# Side-chain replacements in a minibinder for a CATRA-associated protein

The target was the CATRA-Associated Small Protein domain-containing protein from *Pseudofrankia*.

Target sequence: MGSSPVPADNREQALLTLSLARRWRLSAEQWDEVNKTLTELWKALRAGNPAAFAEAADDLLFFGPPREVTDVDGTVVEPAPGKIQERLNTLIHTLTDPSASLAPSDSRHPDRTKP

Starting binder: SYEERRRIELIETLKEFISLVEEYISNLENGASKEKKRNVFFKIMVLIQTADFASLLPISLKLADVLKNKKGDEQIKELKEVLEMFKKLLKEVQ

Backbone model:
């Protein structure tokens, strides 16, 4: 039976990328594109499609600004909106604990544990 | 001092960029596996995002563009150009 849909190296790389994303400062338009990419990453994970997972993780990584980049051209940048922060945290939890599910055993904050 | 520590960090970061870009070029030229190429690509992209030096920004932006938007012989050619930009900066700061 065994299911190992995402290789460990790809999973670890995605975890680092998601962790970096929590600290990004991007425009609202860029956050919209990140949100679409997080959806693709989630879909690939649920489908057990390692190639699509790796591609979505690479797409996500490309949104990361170089660290020295600031608001030099007056573009308004912001941290991830709360909804996107929750999505990032959910993906990190799911990738860290493969037994995590849509119906968590702790009901205190069910929205934080939903995909 | 802070300034001397920052200069040493810049030198080390430049050496790391050079090593990774050289490895990526070699992987492309030698037909390395997709997984090996992806691992080096990942390290380069993380370094682009974590290196905290304004002097690296123009080179880092070009490197990211080449990695994302070029392919084949054009990508290899432009990676070699980026490699020379890093080497030139390294010589200037040493």
């Amino acid at each position: 039976m065994g299911s190992s849909p995402v290789p460990a190296d790809n999973r670890e790389q995605a975890l680092l990328t998601l962790s970096l994303a929590r600290r990004w400062r991007l425009s609202a338009e860029q956050w919209d594109e990140v949100n679409k990419t997080l959806t693709e990453l989630w879909k690939a994970l649920r489908a057990g499609n390692p190639a699509a997972f790796a591609e979505a993780a690479d797409d996500l990584l490309f949104f990361g600004p170089p660290r020295e980049v600031t608001d030099v051209d007056g573009t308004v940048v912001e941290p991830a909106p709360g909804k996107i922060q929750e999505r990032l945290n959910t993906l990190i939890h799911t990738l860290t604990d493969p037994s995590a599910s849509l119906a968590p055993s702790d009901s205190r904050h069910p929205d934080r544990t939903k995909p | 001092s802070y300034e001397e520590r920052r200069r040493i960090e810049l030198i080390e970061t430049l050496k790391e960029f050079i090593s990774l870009v050289e490895e990526y070029i070699s992987n492309l030229e030698n037909g390395a596996s997709k997984e090996k190429k992806r691992n080096v690509f990942f390290k380069i992209m993380v370094l682009i995002q974590t290196a905290d030096f304004a002097s690296l920004l123009p080179i880092s932006l070009k490197l990211a563009d080449v990695l994302k938007n070029k392919k084949g012989d054009e990508q290899i050619k432009e990676l070699k150009e980026v490699l020379e930009m890093f080497k030139k900066l390294l010589k200037e700061v040493q």

All structures and binding outcomes described here are computer predictions, not measurements.

## 1. D52Q

Binder loop residue D52 formed a salt bridge with target R67 but also lay near the like-charged target E68. Replacing it with glutamine was predicted to be tolerated, with no real change, and the starting design remained the baseline. Q52 made no steady contact, so losing an attraction and a repulsion together may have evened out.

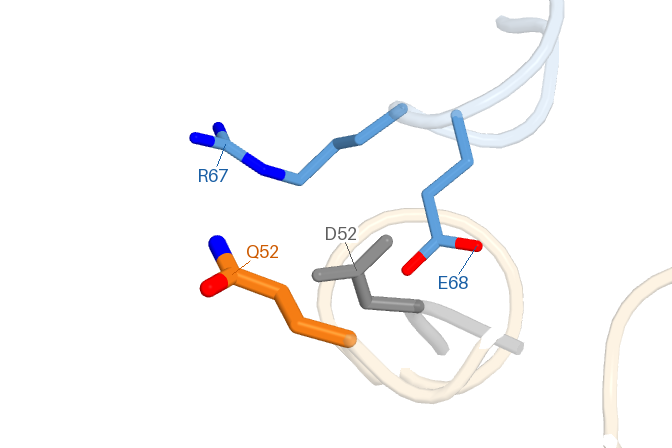
D52Q is shown near target R67 and E68, with the old side chain gray, the new one orange and target residues blue. In every panel, a dashed line is a polar contact in that particular model; the text counts only contacts that most of the models share.

## 2. R38P

In binder helix 2, R38 rested against target A54 and paired with target D58. Proline here was predicted to be damaging, and the candidate was set aside. P38 had no steady contact, although binder K68 gained a hydrogen bond to the backbone of target F62. The missing arginine contacts probably mattered, and proline may also have strained the helix.

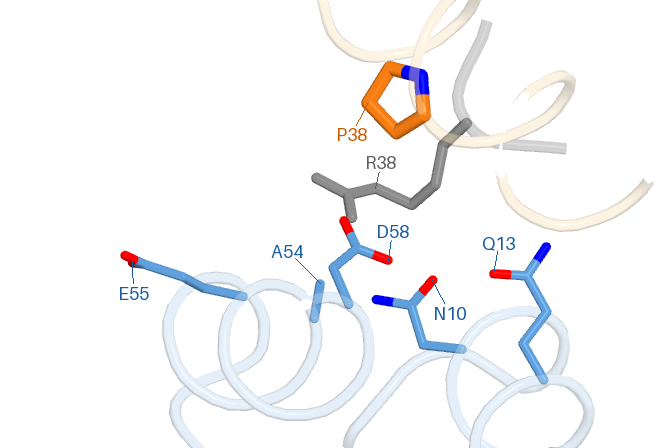
R38P is shown with target N10, Q13, A54, E55 and D58.

## 3. F42T

Binder F42, also in helix 2, lay against target Q13, L16 and L61. The prediction for threonine was severely damaging, leaving the baseline unchanged. The binder could no longer be placed reliably on the target, presumably because a small, polar side chain could not cover this largely hydrophobic patch.

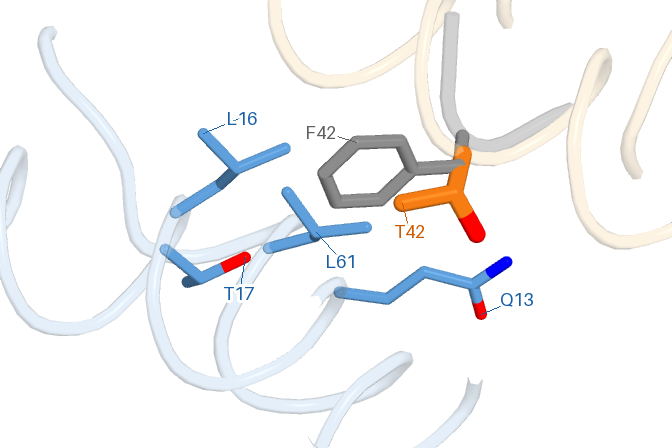
F42T is shown with target Q13, L16, T17 and L61.

## 4. K68W

From helix 3, binder K68 leaned on target F62. Tryptophan was predicted to be damaging and was not kept. W68 still touched F62, so the contacts alone did not explain the loss. Lysine's charge or flexibility may have suited the site better.

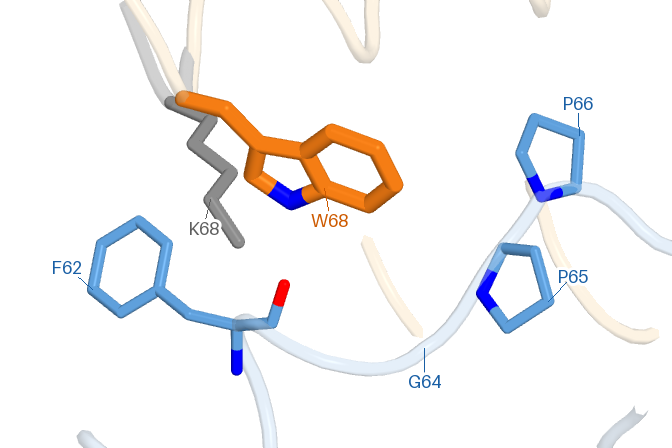
K68W is shown with target F62, G64, P65 and P66, the old binder overlaid on the new pose.

## 5. F53Y

Binder loop residue F53 only grazed target E68. Tyrosine was predicted to be tolerated, but offered no gain and was not adopted. Y53 formed no lasting contact, suggesting that the position contributed little directly.

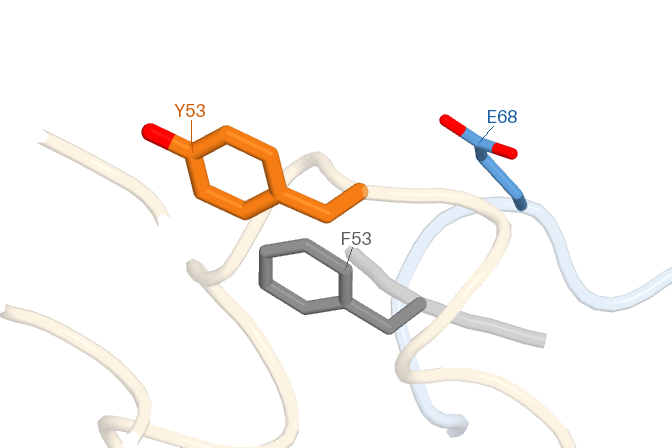
F53Y is shown beside target E68.

## 6. N27D

N27, in binder helix 1, had no steady contact with the target. Its replacement by aspartate was predicted to be advantageous, and this candidate became the baseline.

D27 made no steady contact either, but three appeared elsewhere. Binder R38 hydrogen-bonded to target Q13, binder L57 met target E68, and binder K68 hydrogen-bonded to the backbone of target F62. The benefit was presumably indirect, and the contacts did not reveal how it arose.

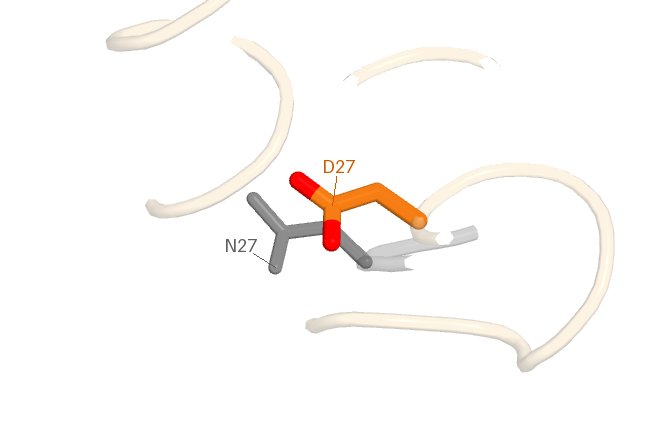
N27D is shown with no target residue close enough to be drawn.

## 7. F42Q

This candidate put glutamine in place of the binder's F42 ring, which covered target Q13, L16 and L61. Predicted to be highly damaging, it was discarded. As with threonine, no dependable binding arrangement emerged. A longer polar side chain was apparently no substitute for a broad nonpolar face.

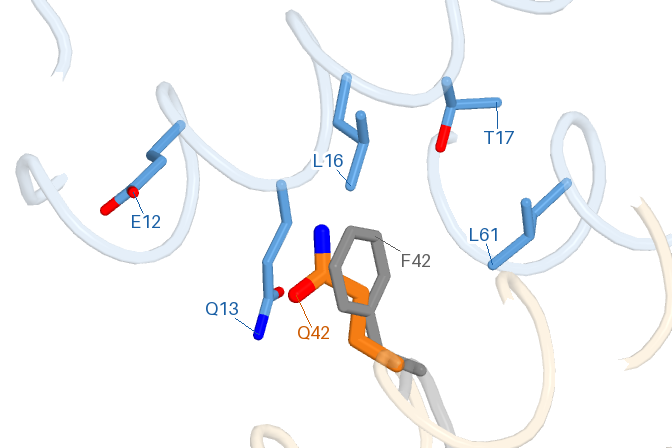
F42Q is shown with target E12, Q13, L16, T17 and L61.

## 8. Q49E

Binder Q49, in helix 2, hydrogen-bonded to target W24 and sat against target G64. Glutamate, though similar in shape, was predicted to be very damaging, so glutamine stayed.

E49 kept both contacts and added target L20, while binder D52 no longer lay close to target E68. None of this accounted for the loss. Glutamate may have suffered from placing a charge beside nonpolar groups, or from lacking the amide that lets glutamine donate a hydrogen bond.

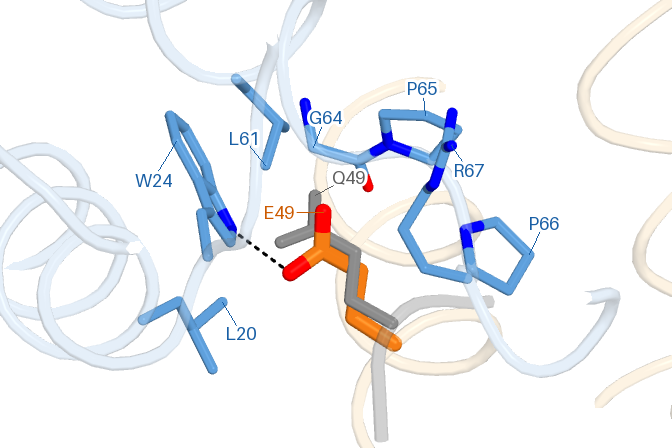
Q49E is shown with target L20, W24, L61 and G64 through R67.

## 9. F42P

Proline was next substituted for binder F42, the partner of target Q13, L16 and L61. The predicted effect was severely damaging, and the baseline stood. P42 reached only Q13. Binder R38 also stopped packing against target D58, and binder N39 lost its hydrogen bond to Q13. Removing the ring and disturbing the helix probably both contributed.

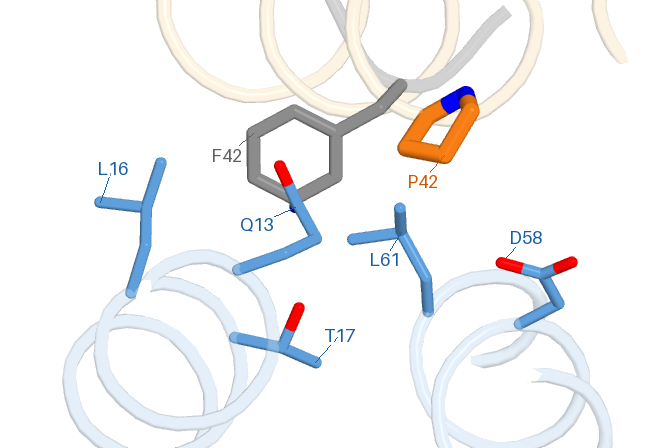
F42P is shown with target Q13, L16, T17, D58 and L61.

## 10. F42M

Methionine offered a flexible hydrophobic alternative to binder F42 against target Q13, L16 and L61. It too was predicted to be strongly damaging and was dropped. M42 retained Q13 and L61 but missed L16, and binder L57 parted from target E68. Hydrophobicity alone seemed insufficient: the patch probably needed the breadth and rigidity of the ring.

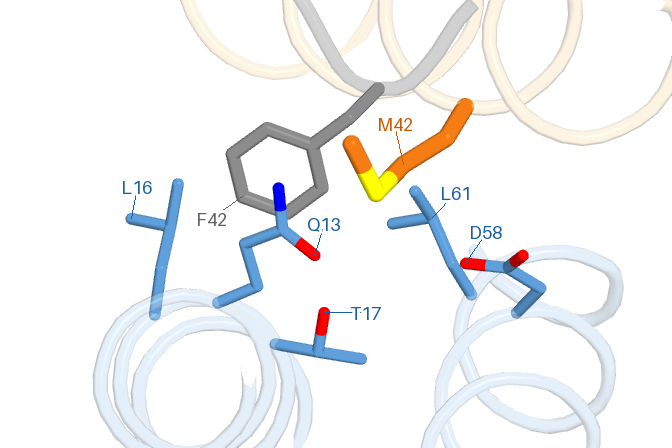
F42M is shown with target Q13, L16, T17, D58 and L61.

## 11. R38L

In the baseline, binder R38 hydrogen-bonded to target Q13 and lay along target D58, forming a salt bridge. Leucine was predicted to be highly damaging and was not retained. L38 still touched D58 but made neither polar interaction, likely leaving an acidic group against a side chain unable to satisfy it.

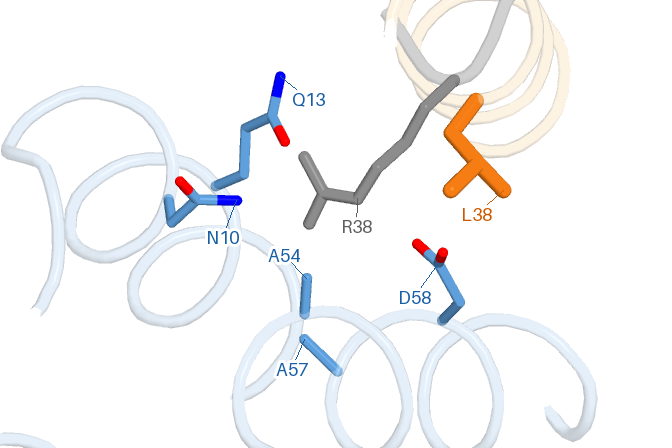
R38L is shown with target N10, Q13, A54, A57 and D58.

## 12. K68L

Binder K68 both packed against target F62 and hydrogen-bonded to its backbone. Exchanging it for leucine was predicted to be very damaging, and lysine remained. L68 merely brushed target F62 and P65, and binder D52 and L57 both lost their proximity to target E68. Leucine probably lacked the reach and the polar tip that this site favored.

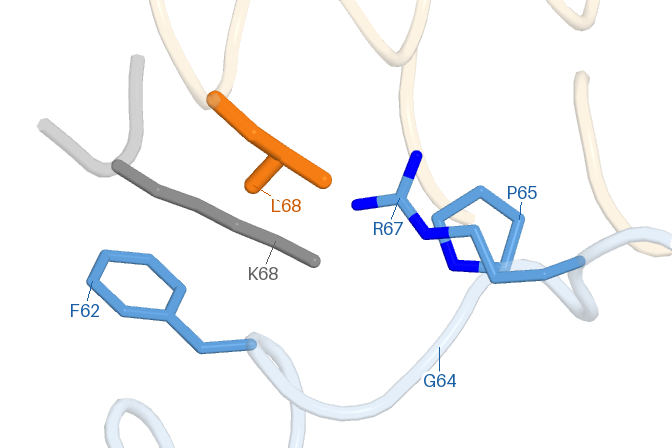
K68L is shown with target F62, G64, P65 and R67.

## 13. R38E

Glutamate reversed the charge of binder R38, which had bonded to target Q13 and D58. This replacement was predicted to be damaging and went no further. E38 lost those bonds and set a negative charge near D58, while binder D52 was no longer close to target E68. Repulsion was a plausible cost, but the contacts did not explain why neutral leucine had fared worse.

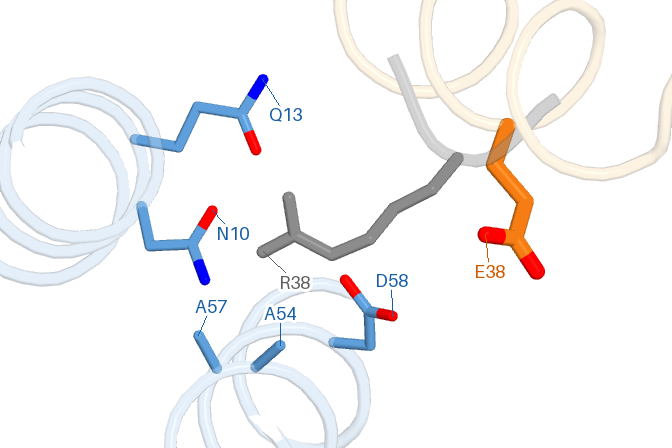
R38E is shown with target N10, Q13, A54, A57 and D58.

## 14. K68A

Alanine trimmed away most of binder K68, which engaged target F62 through packing and a backbone hydrogen bond. The candidate was rejected because the change was predicted to be damaging, though less so than leucine. A68 kept the packing without the bond, and binder D52 again lost its closeness to target E68. Tryptophan, leucine and alanine differed widely in size, which pointed to lysine's flexible, charged end as the missing feature.

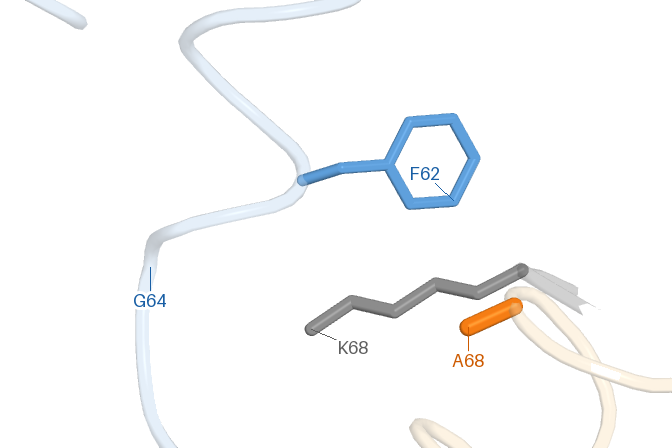
K68A is shown with target F62 and G64.

## 15. Q49Y

Tyrosine replaced binder Q49 at its contacts with target W24 and G64. A severely damaging outcome was predicted, and the baseline was kept.

Y49 touched target L20, L61, G64, P65 and P66, and hydrogen-bonded to the backbone at L61 and G64. However, the W24 bond disappeared, as did the bond from binder R38 to target Q13 and the contact of binder F42 with target L16. The bulky ring may have gained its local contacts by shifting helix 2 out of place.

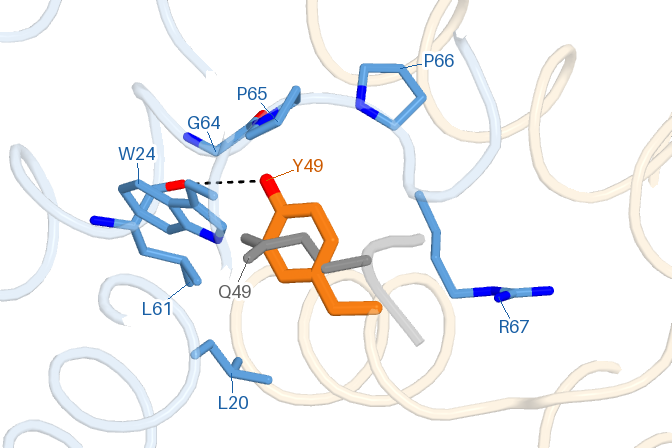
Q49Y is shown with target L20, W24, L61 and G64 through R67.

## 16. L67Y

In helix 3, binder L67 made only glancing contact with target F62. Tyrosine was predicted to be tolerated, about level with the baseline, and was not carried forward. Y67 and binder M45 both packed against F62, but binder L57 lost target E68. These changes may have offset each other.

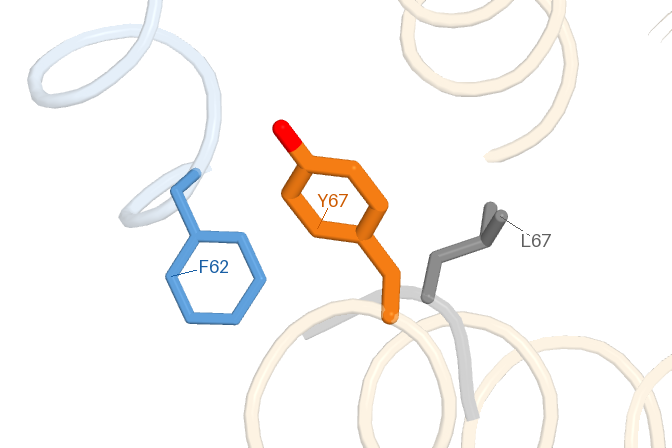
L67Y is shown beside target F62.

## 17. M45P

Binder M45 pressed against target L61 from within helix 2. With proline predicted to be damaging, methionine was retained. P45 still touched L61, but binder K68 lost its hydrogen bond to the target F62 backbone. Proline cannot donate a helical hydrogen bond, so a distortion may have spread across the interface.

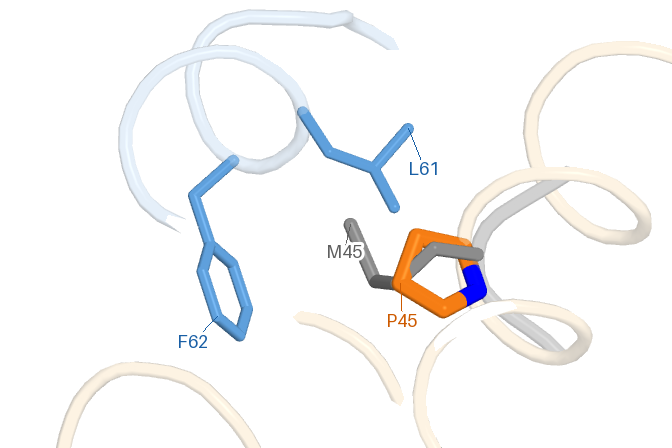
M45P is shown with target L61 and F62.

## 18. F41R

Binder F41, in helix 2, contacted target L61 and F62. Arginine was predicted to be advantageous here, and the candidate, now N27D/F41R, became the baseline.

R41 stayed against F62 and took over the salt bridge to target D58 from binder R38. Binder M45 also gained contact with F62. Arginine probably suited this boundary between acidic and aromatic surface because it combined a long hydrocarbon stem with a positive tip.

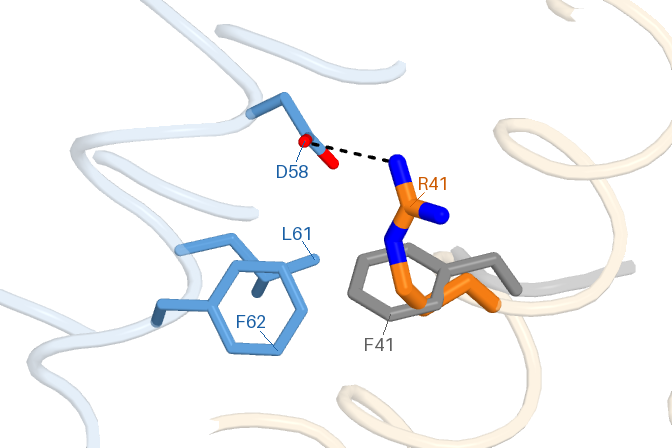
F41R is shown with target D58, L61 and F62.

## 19. A64K

A64, in binder helix 3, made no steady contact with the target. The lysine replacement was predicted to be advantageous and was kept. K64 hydrogen-bonded to the backbone of target G64, probably because its length brought a donor to a loop that alanine could not reach.

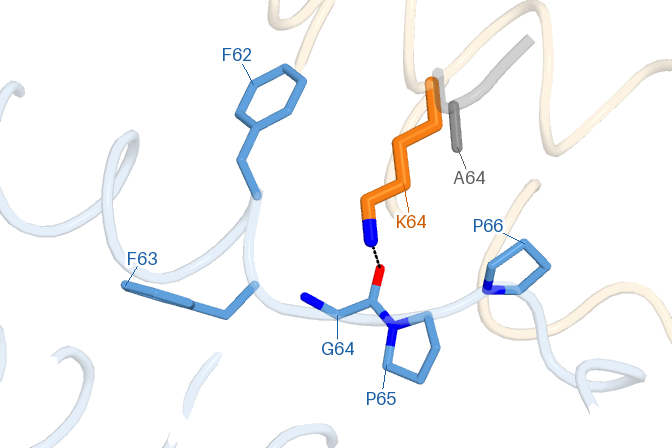
A64K is shown with target F62, F63, G64, P65 and P66.

## What this target wants from a binder

The best design carried N27D/F41R/A64K. It was predicted to bind far better than the starting design, with a confidently modelled interface.

Final binder: SYEERRRIELIETLKEFISLVEEYISDLENGASKEKKRNVRFKIMVLIQTADFASLLPISLKLKDVLKNKKGDEQIKELKEVLEMFKKLLKEVQ

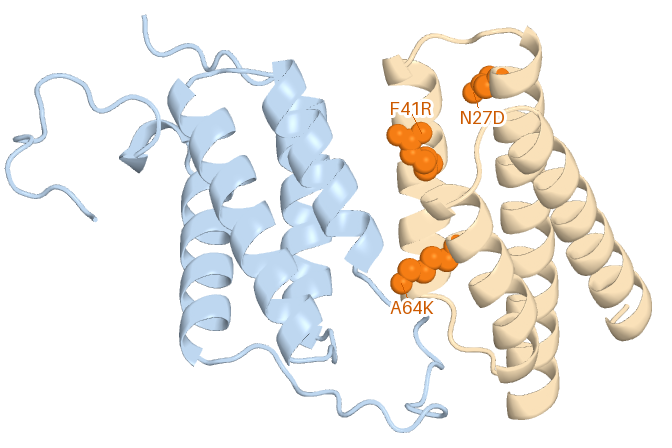
The final complex is shown with the target pale blue, the binder pale orange and the replaced side chains as orange spheres.

The predictions favored a hydrophobic center on binder helix 2. F42 covered target Q13, L16 and L61, and every alternative, even methionine, cost heavily. Binder M45 lay on target L61 and F62, and V46 on target L16. Nearby, the neutral amide of binder Q49 was preferred for bonding to target W24 and the target L61 backbone. Binder I48, L57, S60 and L61 surrounded target P66, although these positions were not varied.

Around this center, the predictions favored long, positively charged side chains. Binder R38 and R41 faced target D58, while the unvaried K34 paired with target E55. On helix 3, K64 reached the target G64 backbone and K68 lay against target F62. Aspartate was preferred at binder position 27 despite making no steady contact, whereas positions 52, 53 and 67 each accepted the one replacement tried.

The predictions argued against proline in helix 2, loss of the F42 ring, an acidic or bulky residue at binder position 49, and removal of the basic side chains at binder positions 38 and 68. As Q49Y showed, additional contacts did not by themselves improve predicted binding.